Researcher: The target is an alpha-D-phosphohexomutase alpha/beta/alpha domain-containing protein from the Patescibacteria group.

Target sequence, possibly a single domain: MKINSKIFKAYDVRGKYPEEINEEAVFEIVRRFSKIFRGKIVVGRDARLSSPSLYKAVLRGLRGEPKVKSKKLLYPLPPTLYPVGIITTPMLYFLVNHLKADGGIMVTASHNPKEYNGLKVVGKNARPISGLTIRKLVIK

Starting minibinder: EELAETVQFIREYVAMAERKLADMRRKGTGVYTAQAIRDQEEDLRLSRRILRMYERALARQRAAQ

Predicted starting complex, target first:
């Protein structure tokens, strides 16, 4: 599936579910982006209908590949995940700072119509990571 | 145990948000716009609802053990 580049915005990733943003797109975005996420990562979601499945896709993407019974770890250790479930965006910022996490990801479309969803990504000190920065890491 | 830890973090957030709103109201429109105060009120209202949801979930988990 081709990732729609239109979803990468100045402050977040956002689009209509499932046409522009969906579980496969989110998994792939996060999998590629997770290479620069190390350490502690807080993961939350809002209560939109599409958010539970997108949230699970984010967690899968951050954890990496499916179970490998006989293989050694061939790349840097995956991040330590803090999956906190339903929260608000200000709660995400608070948790990232309170836990001294290395970043956070929120499944949300803020105030957009109910058909929309997206990703809001922050780094250390809850500094926003723009959707355009994410696009450069994912589309490249 | 993860649920209990999450509830505690949300409680801490709500307490901080309550203090922030109280400070905004004390300083008033000399420092904050009326809209900024309304936005903080809405954040607190939603945050308390989320906390109640998690507290009920924790209580149900403990009753089932």
């Amino acid at each position: 599936m081709k990732i729609n580049s239109k979803i990468f915005k100045a402050y977040d990733v956002r689009g209509k579910y499932p046409e522009e943003i969906n579980e496969e797109a989110v998994f792939e975005i996060v999998r590629r982006f997770s290479k620069i996420f190390r350490g502690k990562i807080v993961v939350g979601r809002d209560a939109r209908l599409s958010s539970p499945s997108l949230y699970k896709a984010v967690l899968r993407g951050l954890r990496g590949e499916p179970k490998v019974k006989s293989k050694k770890l061939l790349y840097p250790l995956p991040p330590t995940l803090y999956p906190v479930g339903i929260i608000t965006t200000p709660m995400l910022y608070f948790l990232v700072n309170h836990l001294k996490a290395d970043g956070g990801i929120m499944v949300t479309a803020s105030h957009n119509p109910k058909e929309y969803n997206g990703l809001k990504v922050v780094g250390k000190n809850a500094r926003p990571i723009s959707g355009l920065t994410i696009r450069k890491l994912v589309i490249k | 145990e993860e649920l209990a830890e999450t509830v505690q973090f949300i409680r801490e957030y709500v307490a901080m948000a309550e203090r922030k709103l109280a400070d905004m109201r004390r300083k008033g429109t000399g420092v904050y716009t009326a809209q900024a105060i309304r936005d903080q009120e809405e954040d607190l209202r939603l945050s308390r609802r989320i906390l109640r949801m998690y507290e009920r979930a924790l209580a149900r988990q403990r009753a089932a053990q």

All structures and binding effects discussed here are predicted, and none has been measured.

What does the binder mutation Met16Phe do?

Modeller: It is predicted to be helpful and becomes the parent, the design on which the next step builds. Position 16, in the binder's first helix, rests against target Phe94 with either side chain. The likely gain is that a fairly rigid aromatic ring fits Phe94 better than a flexible methionine does.

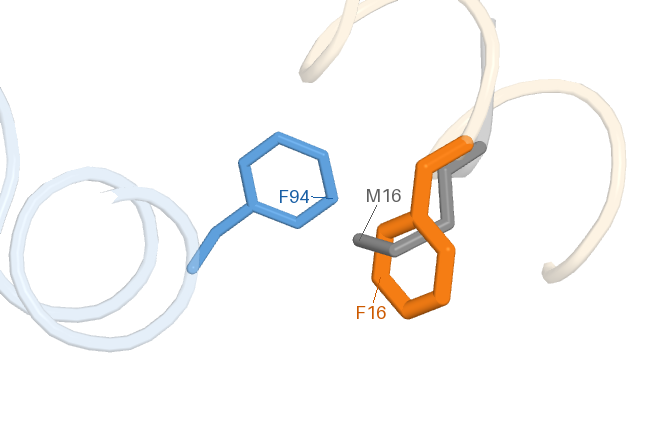
Met16Phe beside target Phe94, with the old side chain in gray, the new one in orange and the target residue in blue. Only one of the repeated predictions is pictured each time, with dashes for its possible hydrogen bonds; the discussion ignores those that don't recur across predictions.

Researcher: What about Ile10Lys, in the same helix?

Modeller: It outperforms the parent in silico by a wide margin and is carried forward. Isoleucine only grazes target Ile87 and Met91, whereas lysine lies against Met91 and hydrogen-bonds to the backbone of target Val84 and Ile86. Its long chain probably delivers an amino group to loop carbonyls that isoleucine cannot satisfy.

Other contacts shift too. Binder Glu2 meets target Pro83, binder Thr6 bonds to the target's Val84 backbone, and binder Asp43 bonds to target Thr88. Meanwhile, binder Ile50 leaves target Met91, and binder Tyr54 gives up its bond to target Val84.

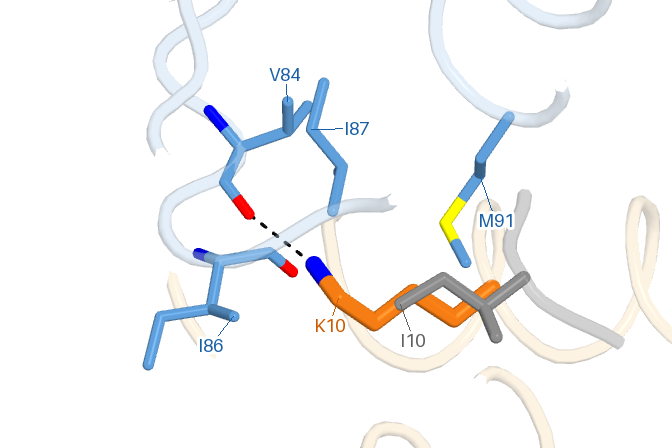
Ile10Lys with target Val84, Ile86, Ile87 and Met91.

Researcher: How does Tyr54Met fare, in the second helix?

Modeller: It is computed to be strongly unfavorable, so the parent stands. Tyrosine both leans on target Ile86 and hydrogen-bonds to its backbone. Methionine has neither the ring nor the hydroxyl, which may explain the loss, but the variant cannot be placed reliably on the target.

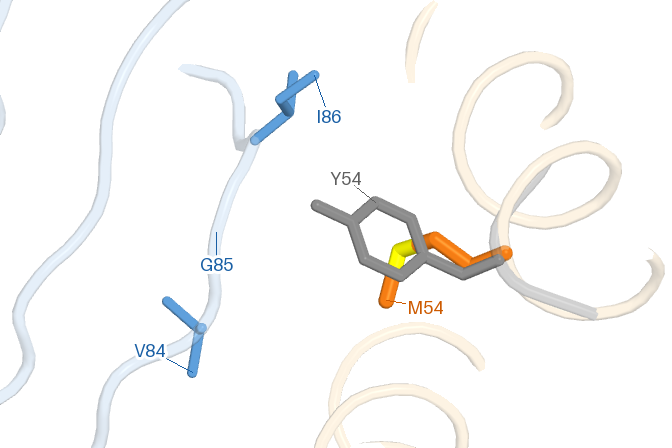
Tyr54Met laid onto the parent's pose, with target Val84, Gly85 and Ile86.

Researcher: And Lys10Met/Glu12Ile?

Modeller: The pair badly underperforms in silico and is dropped. Binder Met10 touches target Ile87 and Met91 without lysine's backbone bonds, and the surrounding contacts that shifted with lysine revert. Binder Ile12 stays against target Phe94 and His98 but loses the hydrogen bond to His98. This step alone cannot divide the blame.

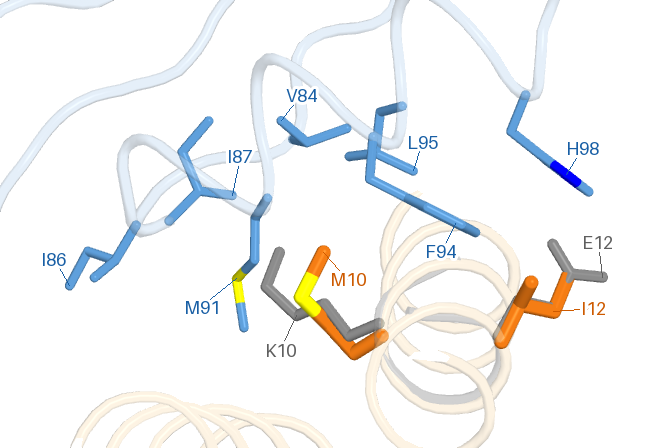
Lys10Met/Glu12Ile with target Val84, Ile86, Ile87, Met91, Phe94, Leu95 and His98.

Researcher: What happens with Ile50Arg?

Modeller: It is predicted to be very harmful, and isoleucine stays. From the second helix, binder Ile50 covers target Ile86 and Ile87, while arginine keeps only Ile86. Binder Thr6 also loses its backbone bond, and binder Glu12 its packing against target His98. A charged group is probably a poor match for this hydrophobic patch.

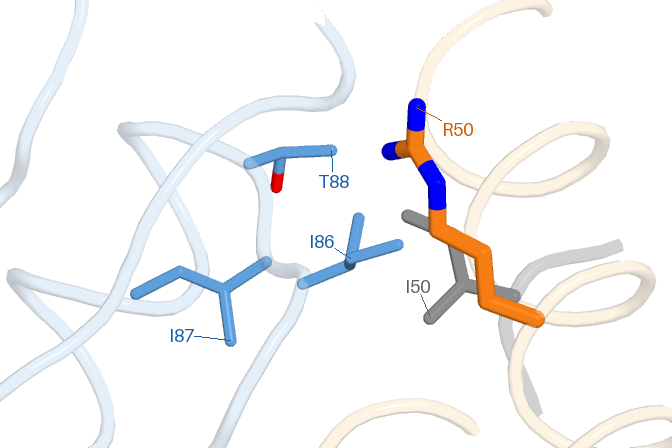
Ile50Arg with target Ile86, Ile87 and Thr88.

Researcher: And Ile50Tyr at that position?

Modeller: That is predicted to be harmless, though with no gain it is not adopted. Tyrosine reaches both target isoleucines, although binder Lys10 loses contact with target Met91. Together with the arginine result, this suggests that nonpolar coverage matters more here than exact shape.

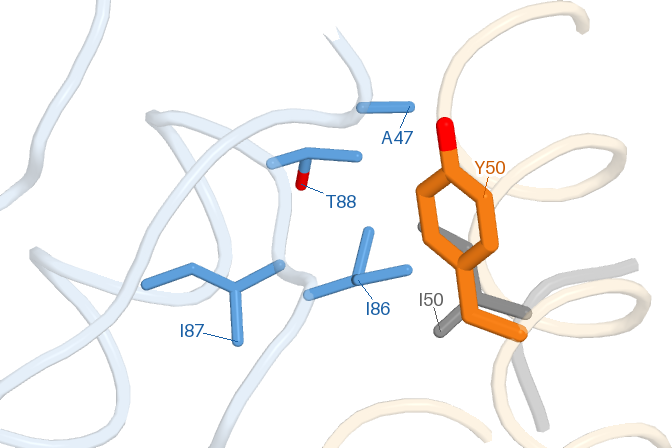
Ile50Tyr with target Ala47, Ile86, Ile87 and Thr88.

Researcher: What does Glu5Phe/Tyr13Ile do to the first helix?

Modeller: It is computed to be highly unfavorable and is set aside. In the parent, Glu5 merely brushes target Tyr82, while Tyr13 spans target Pro90, Met91 and Phe94. Losing that broad ring is a plausible cause, but the mutations come together and the variant's binding position is uncertain.

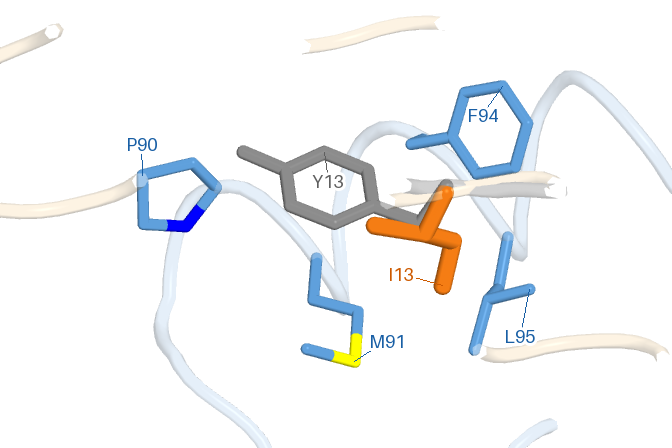
Tyr13Ile laid onto the parent's pose, with target Pro90, Met91, Phe94 and Leu95.

Researcher: How about Glu5Thr/Phe9Met?

Modeller: It performs about level with the parent in silico, so the parent is kept. Binder Thr5 makes no lasting target contact, and binder Met9 meets target Tyr82, Leu95 and Leu99 just as phenylalanine does. That patch appears to accept a hydrophobic side chain without a ring.

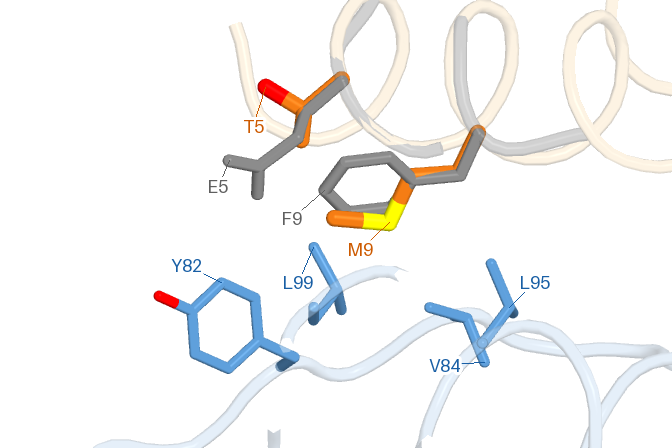
Glu5Thr/Phe9Met with target Tyr82, Val84, Leu95 and Leu99.

Researcher: Glu12Lys reverses a charge. What follows?

Modeller: The reversal is computed to be neutral and is not carried forward. Lysine still lies along target Phe94 and His98 but lacks glutamate's hydrogen bond to His98. Neither that bond nor the negative charge seems essential.

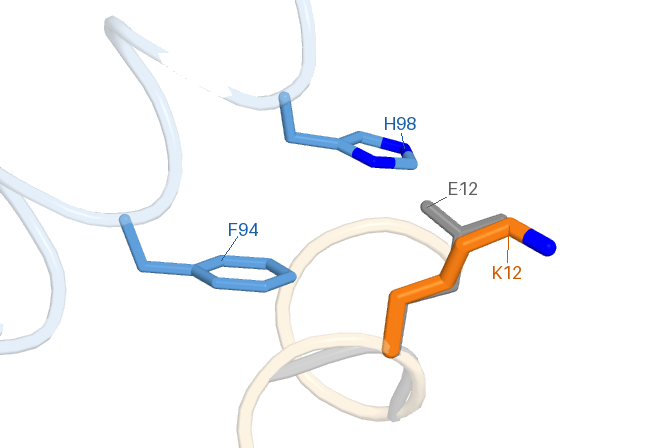
Glu12Lys with target Phe94 and His98.

Researcher: What comes of Glu2Phe/Asp43Ile?

Modeller: This step is predicted to be very harmful, leaving the parent in place. Binder position 2, in the opening loop, touches target Pro83 either way. In the second helix, Ile43 stays against target Pro90 but cannot make aspartate's hydrogen bond to target Thr88. That loss may be responsible, though the phenylalanine could contribute.

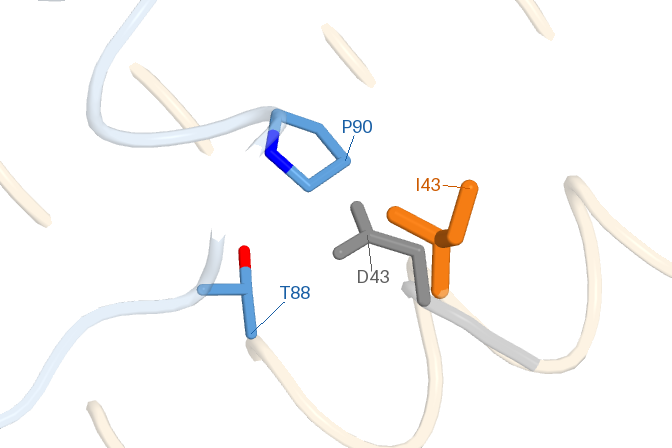
Asp43Ile with target Thr88 and Pro90.

Researcher: And Met53Ala?

Modeller: It is predicted to be harmless, without displacing the parent. Methionine reaches from the second helix to target Ile86, while alanine has no consistent contact. The interaction looks dispensable, perhaps because binder Ile50 and Tyr54 also cover that residue.

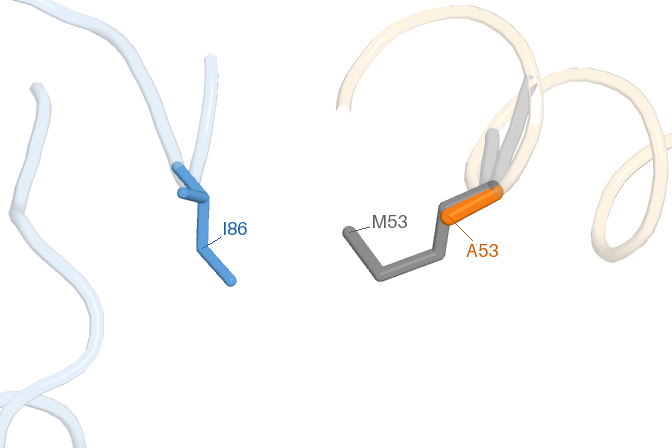
Met53Ala with target Ile86.

Researcher: What does Lys10Met do by itself?

Modeller: It underperforms the parent severely in silico, so lysine stays. Methionine nestles against target Ile87 and Met91 but forms no bonds to the backbone of target Val84 and Ile86. Binder Glu2 and Thr6 lose their contacts too, and those regained by binder Ile50 and Tyr54 do not compensate. Since methionine is also long and flexible, lysine's amino group is probably what counts. This mutation could by itself account for the Lys10Met/Glu12Ile result.

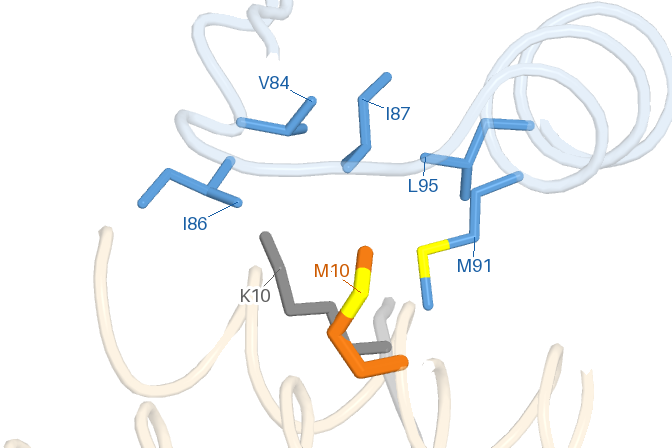
Lys10Met with target Val84, Ile86, Ile87, Met91 and Leu95.

Researcher: How does Glu12Lys/Tyr13Trp compare?

Modeller: It is computed to be strongly unfavorable and is discarded. Binder Lys12 again loses the bond to target His98, but that mutation is neutral alone, which points to tryptophan or the combination. Binder Trp13 touches target Pro90, Met91 and Phe94 as tyrosine does, so the contacts do not explain the drop. The larger ring may fit less well.

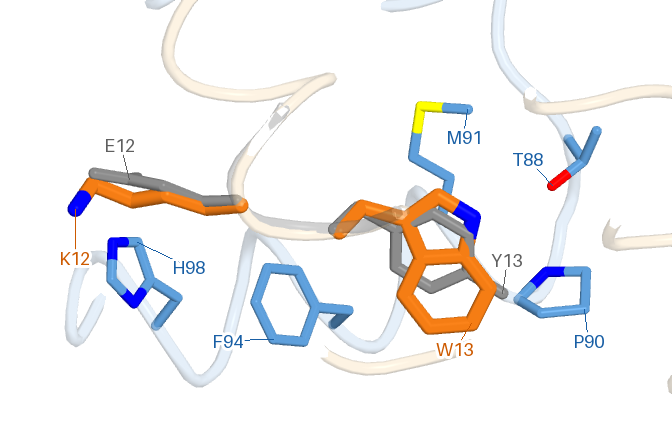
Glu12Lys/Tyr13Trp with target Thr88, Pro90, Met91, Phe94 and His98.

Researcher: What about Thr6Tyr, in the first helix?

Modeller: It is predicted to do substantial harm, and threonine is retained. Threonine hydrogen-bonds to the target's Val84 backbone. With tyrosine, the binder sits differently, and the new ring lands on target Pro90, Met91 and Phe94. The original arrangement may have no room for so large a residue.

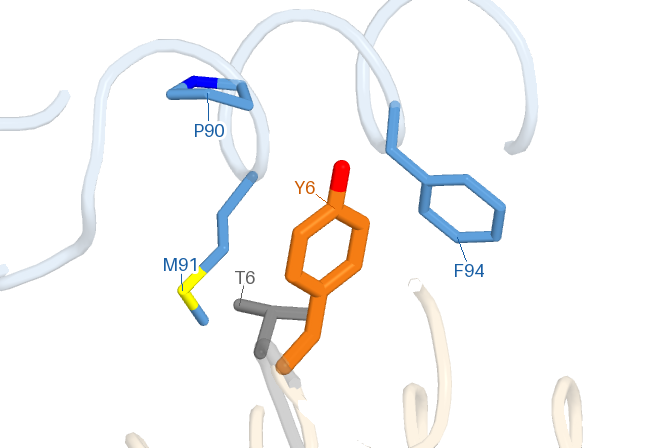
Thr6Tyr with the old binder laid onto the new pose, near target Pro90, Met91 and Phe94.

Researcher: And Glu1Met/Phe9Leu?

Modeller: This pair outperforms the parent in silico and takes its place. At the binder's tip, Glu1 has no stable partner, whereas Met1 lies across target Tyr82, Pro83 and Val84. Binder Leu9 keeps target Leu95 and Leu99 but lets go of Tyr82. Binder Glu2 and Glu12 stop packing against target Pro83 and His98, respectively. The new hydrophobic contact at the tip may supply the gain, but neither mutation is isolated.

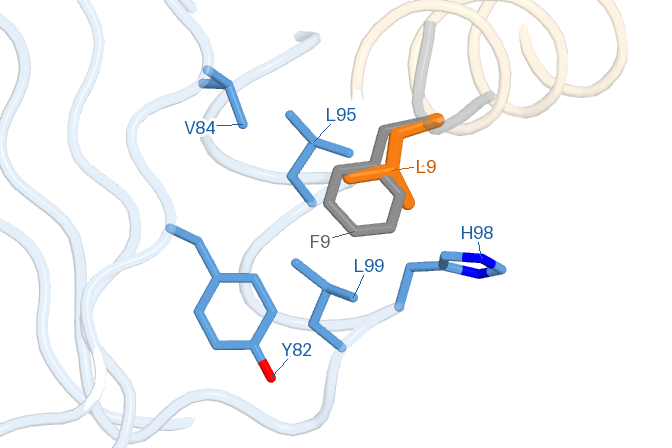
Phe9Leu with target Tyr82, Val84, Leu95, His98 and Leu99.

Researcher: What does Phe16Arg do on that parent?

Modeller: It is computed to be very unfavorable and is not kept. Arginine still reaches target Phe94, but presumably its charged, flexible chain is a poorer partner than a ring. Binder Met1 also loses target Pro83, binder Lys10 loses target Met91, and binder Thr6 touches target Val84 without its hydrogen bond.

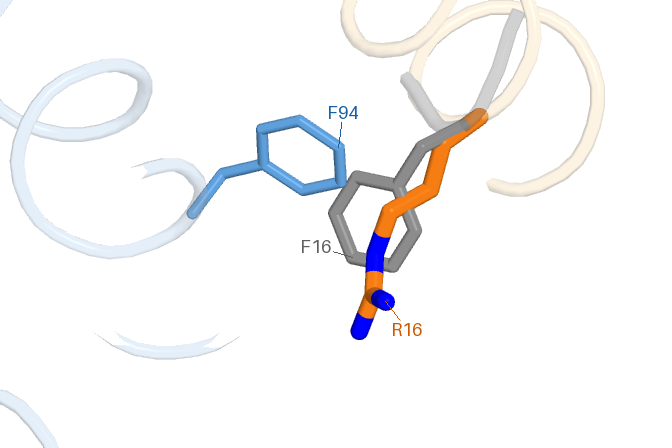
Phe16Arg with target Phe94.

Researcher: How does Asp43Met/Ser47Trp fare, in the second helix?

Modeller: It underperforms heavily in silico, so both mutations are left behind. Binder Met43 loses aspartate's hold on target Thr88 and Pro90. Binder Ser47 hardly reaches the target, whereas Trp47 bonds to target Thr88 and presses against Pro90 and Met91. Although some contacts appear elsewhere, binder Thr6 loses its backbone bond, binder Glu12 leaves target Phe94, and binder Ile50 leaves target Ile87. The bulky ring may unsettle the interface, or the missing aspartate may be the cause.

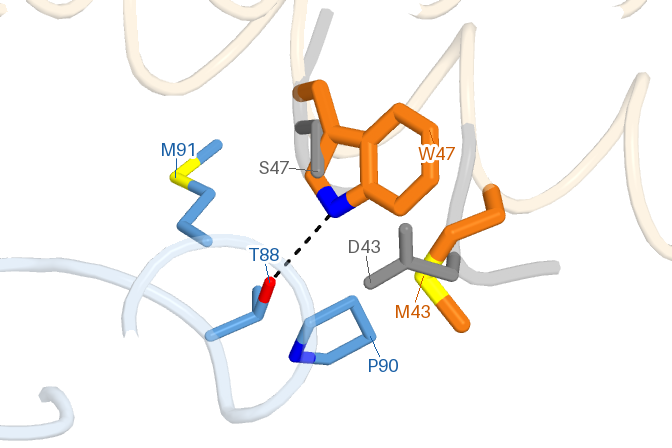
Asp43Met/Ser47Trp with target Thr88, Pro90 and Met91.

Researcher: What about Phe16Tyr?

Modeller: It is predicted to be harmless but no improvement, so phenylalanine remains. Both rings rest on target Phe94, and the added hydroxyl seems to matter little. With methionine and arginine both ranking lower, the position appears to prefer an aromatic residue.

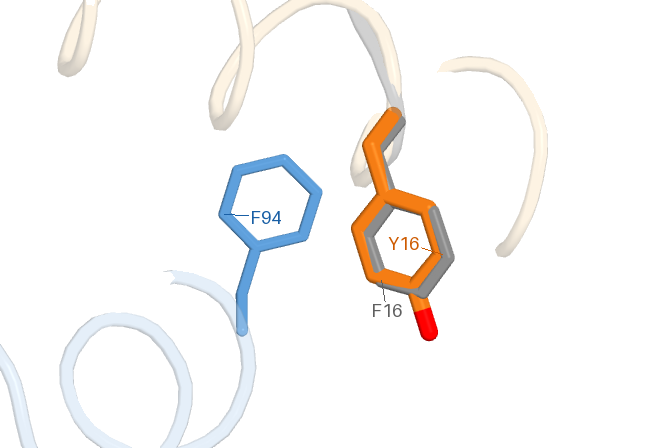
Phe16Tyr with target Phe94.

Researcher: And Ala4Glu?

Modeller: The computed effect is neutral, and the parent is unchanged. Neither residue at this first-helix position has a persistent contact with the target, which probably explains the tolerance.

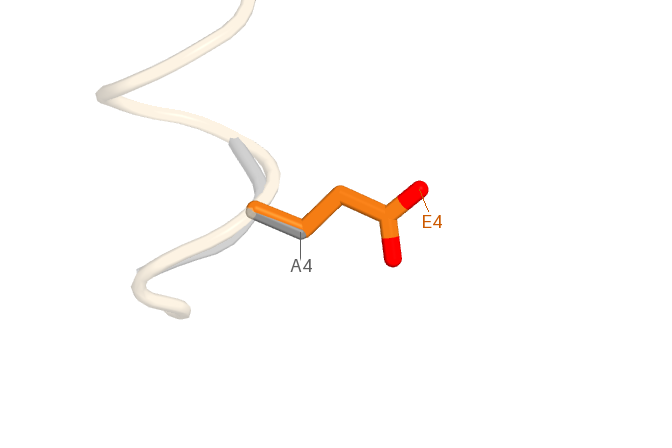
Ala4Glu, with no target residue close enough to be drawn.

Researcher: Which design ranks highest overall?

Modeller: The one carrying Glu1Met/Phe9Leu/Ile10Lys/Met16Phe. It far outperforms the starting design in silico, and its interface is predicted with confidence.

Its sequence is: MELAETVQLKREYVAFAERKLADMRRKGTGVYTAQAIRDQEEDLRLSRRILRMYERALARQRAAQ

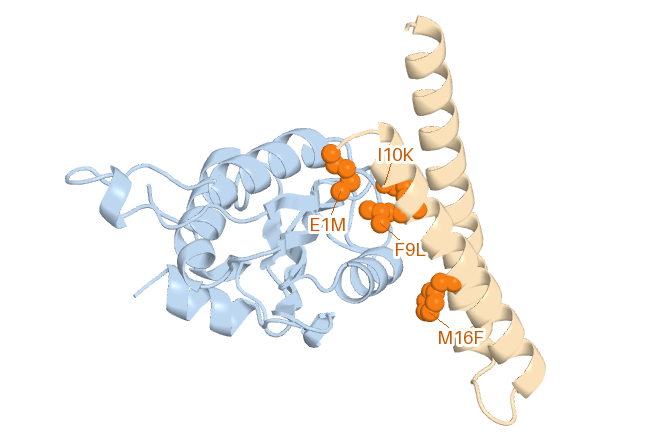
The whole final complex, with the target in pale blue, the binder in pale orange and the side chains that differ from the start as orange spheres.

Researcher: What does this target want from a binder?

Modeller: The predictions favor hydrogen bonds to the target loop from Val84 to Thr88, surrounded by hydrophobic packing. Binder Lys10 has the clearest support, as a long side chain donating a bond to the target's Val84 backbone. A small binder Thr6 bonds to the same residue, and binder Tyr54 bonds to the backbone of target Ile86. Binder Asp43 pairs with target Thr88, though evidence for its importance comes only from double mutations.

For packing, they favor tyrosine at binder position 13 over target Pro90, Met91 and Phe94, and phenylalanine or tyrosine at binder position 16 against Phe94. Isoleucine or tyrosine suits binder position 50, over target Ile86 and Ile87. Binder Met1 and Leu9 are favored as a pair, covering target Tyr82 to Val84 and target Leu95 and Leu99. Binder positions 4, 5, 12 and 53 each tolerate at least one substitution.

The predictions argue against arginine at binder positions 16 and 50, a large ring at 6, and purely nonpolar replacements at 10 and 54. Less certainly, they also disfavor replacing binder Tyr13 or Asp43.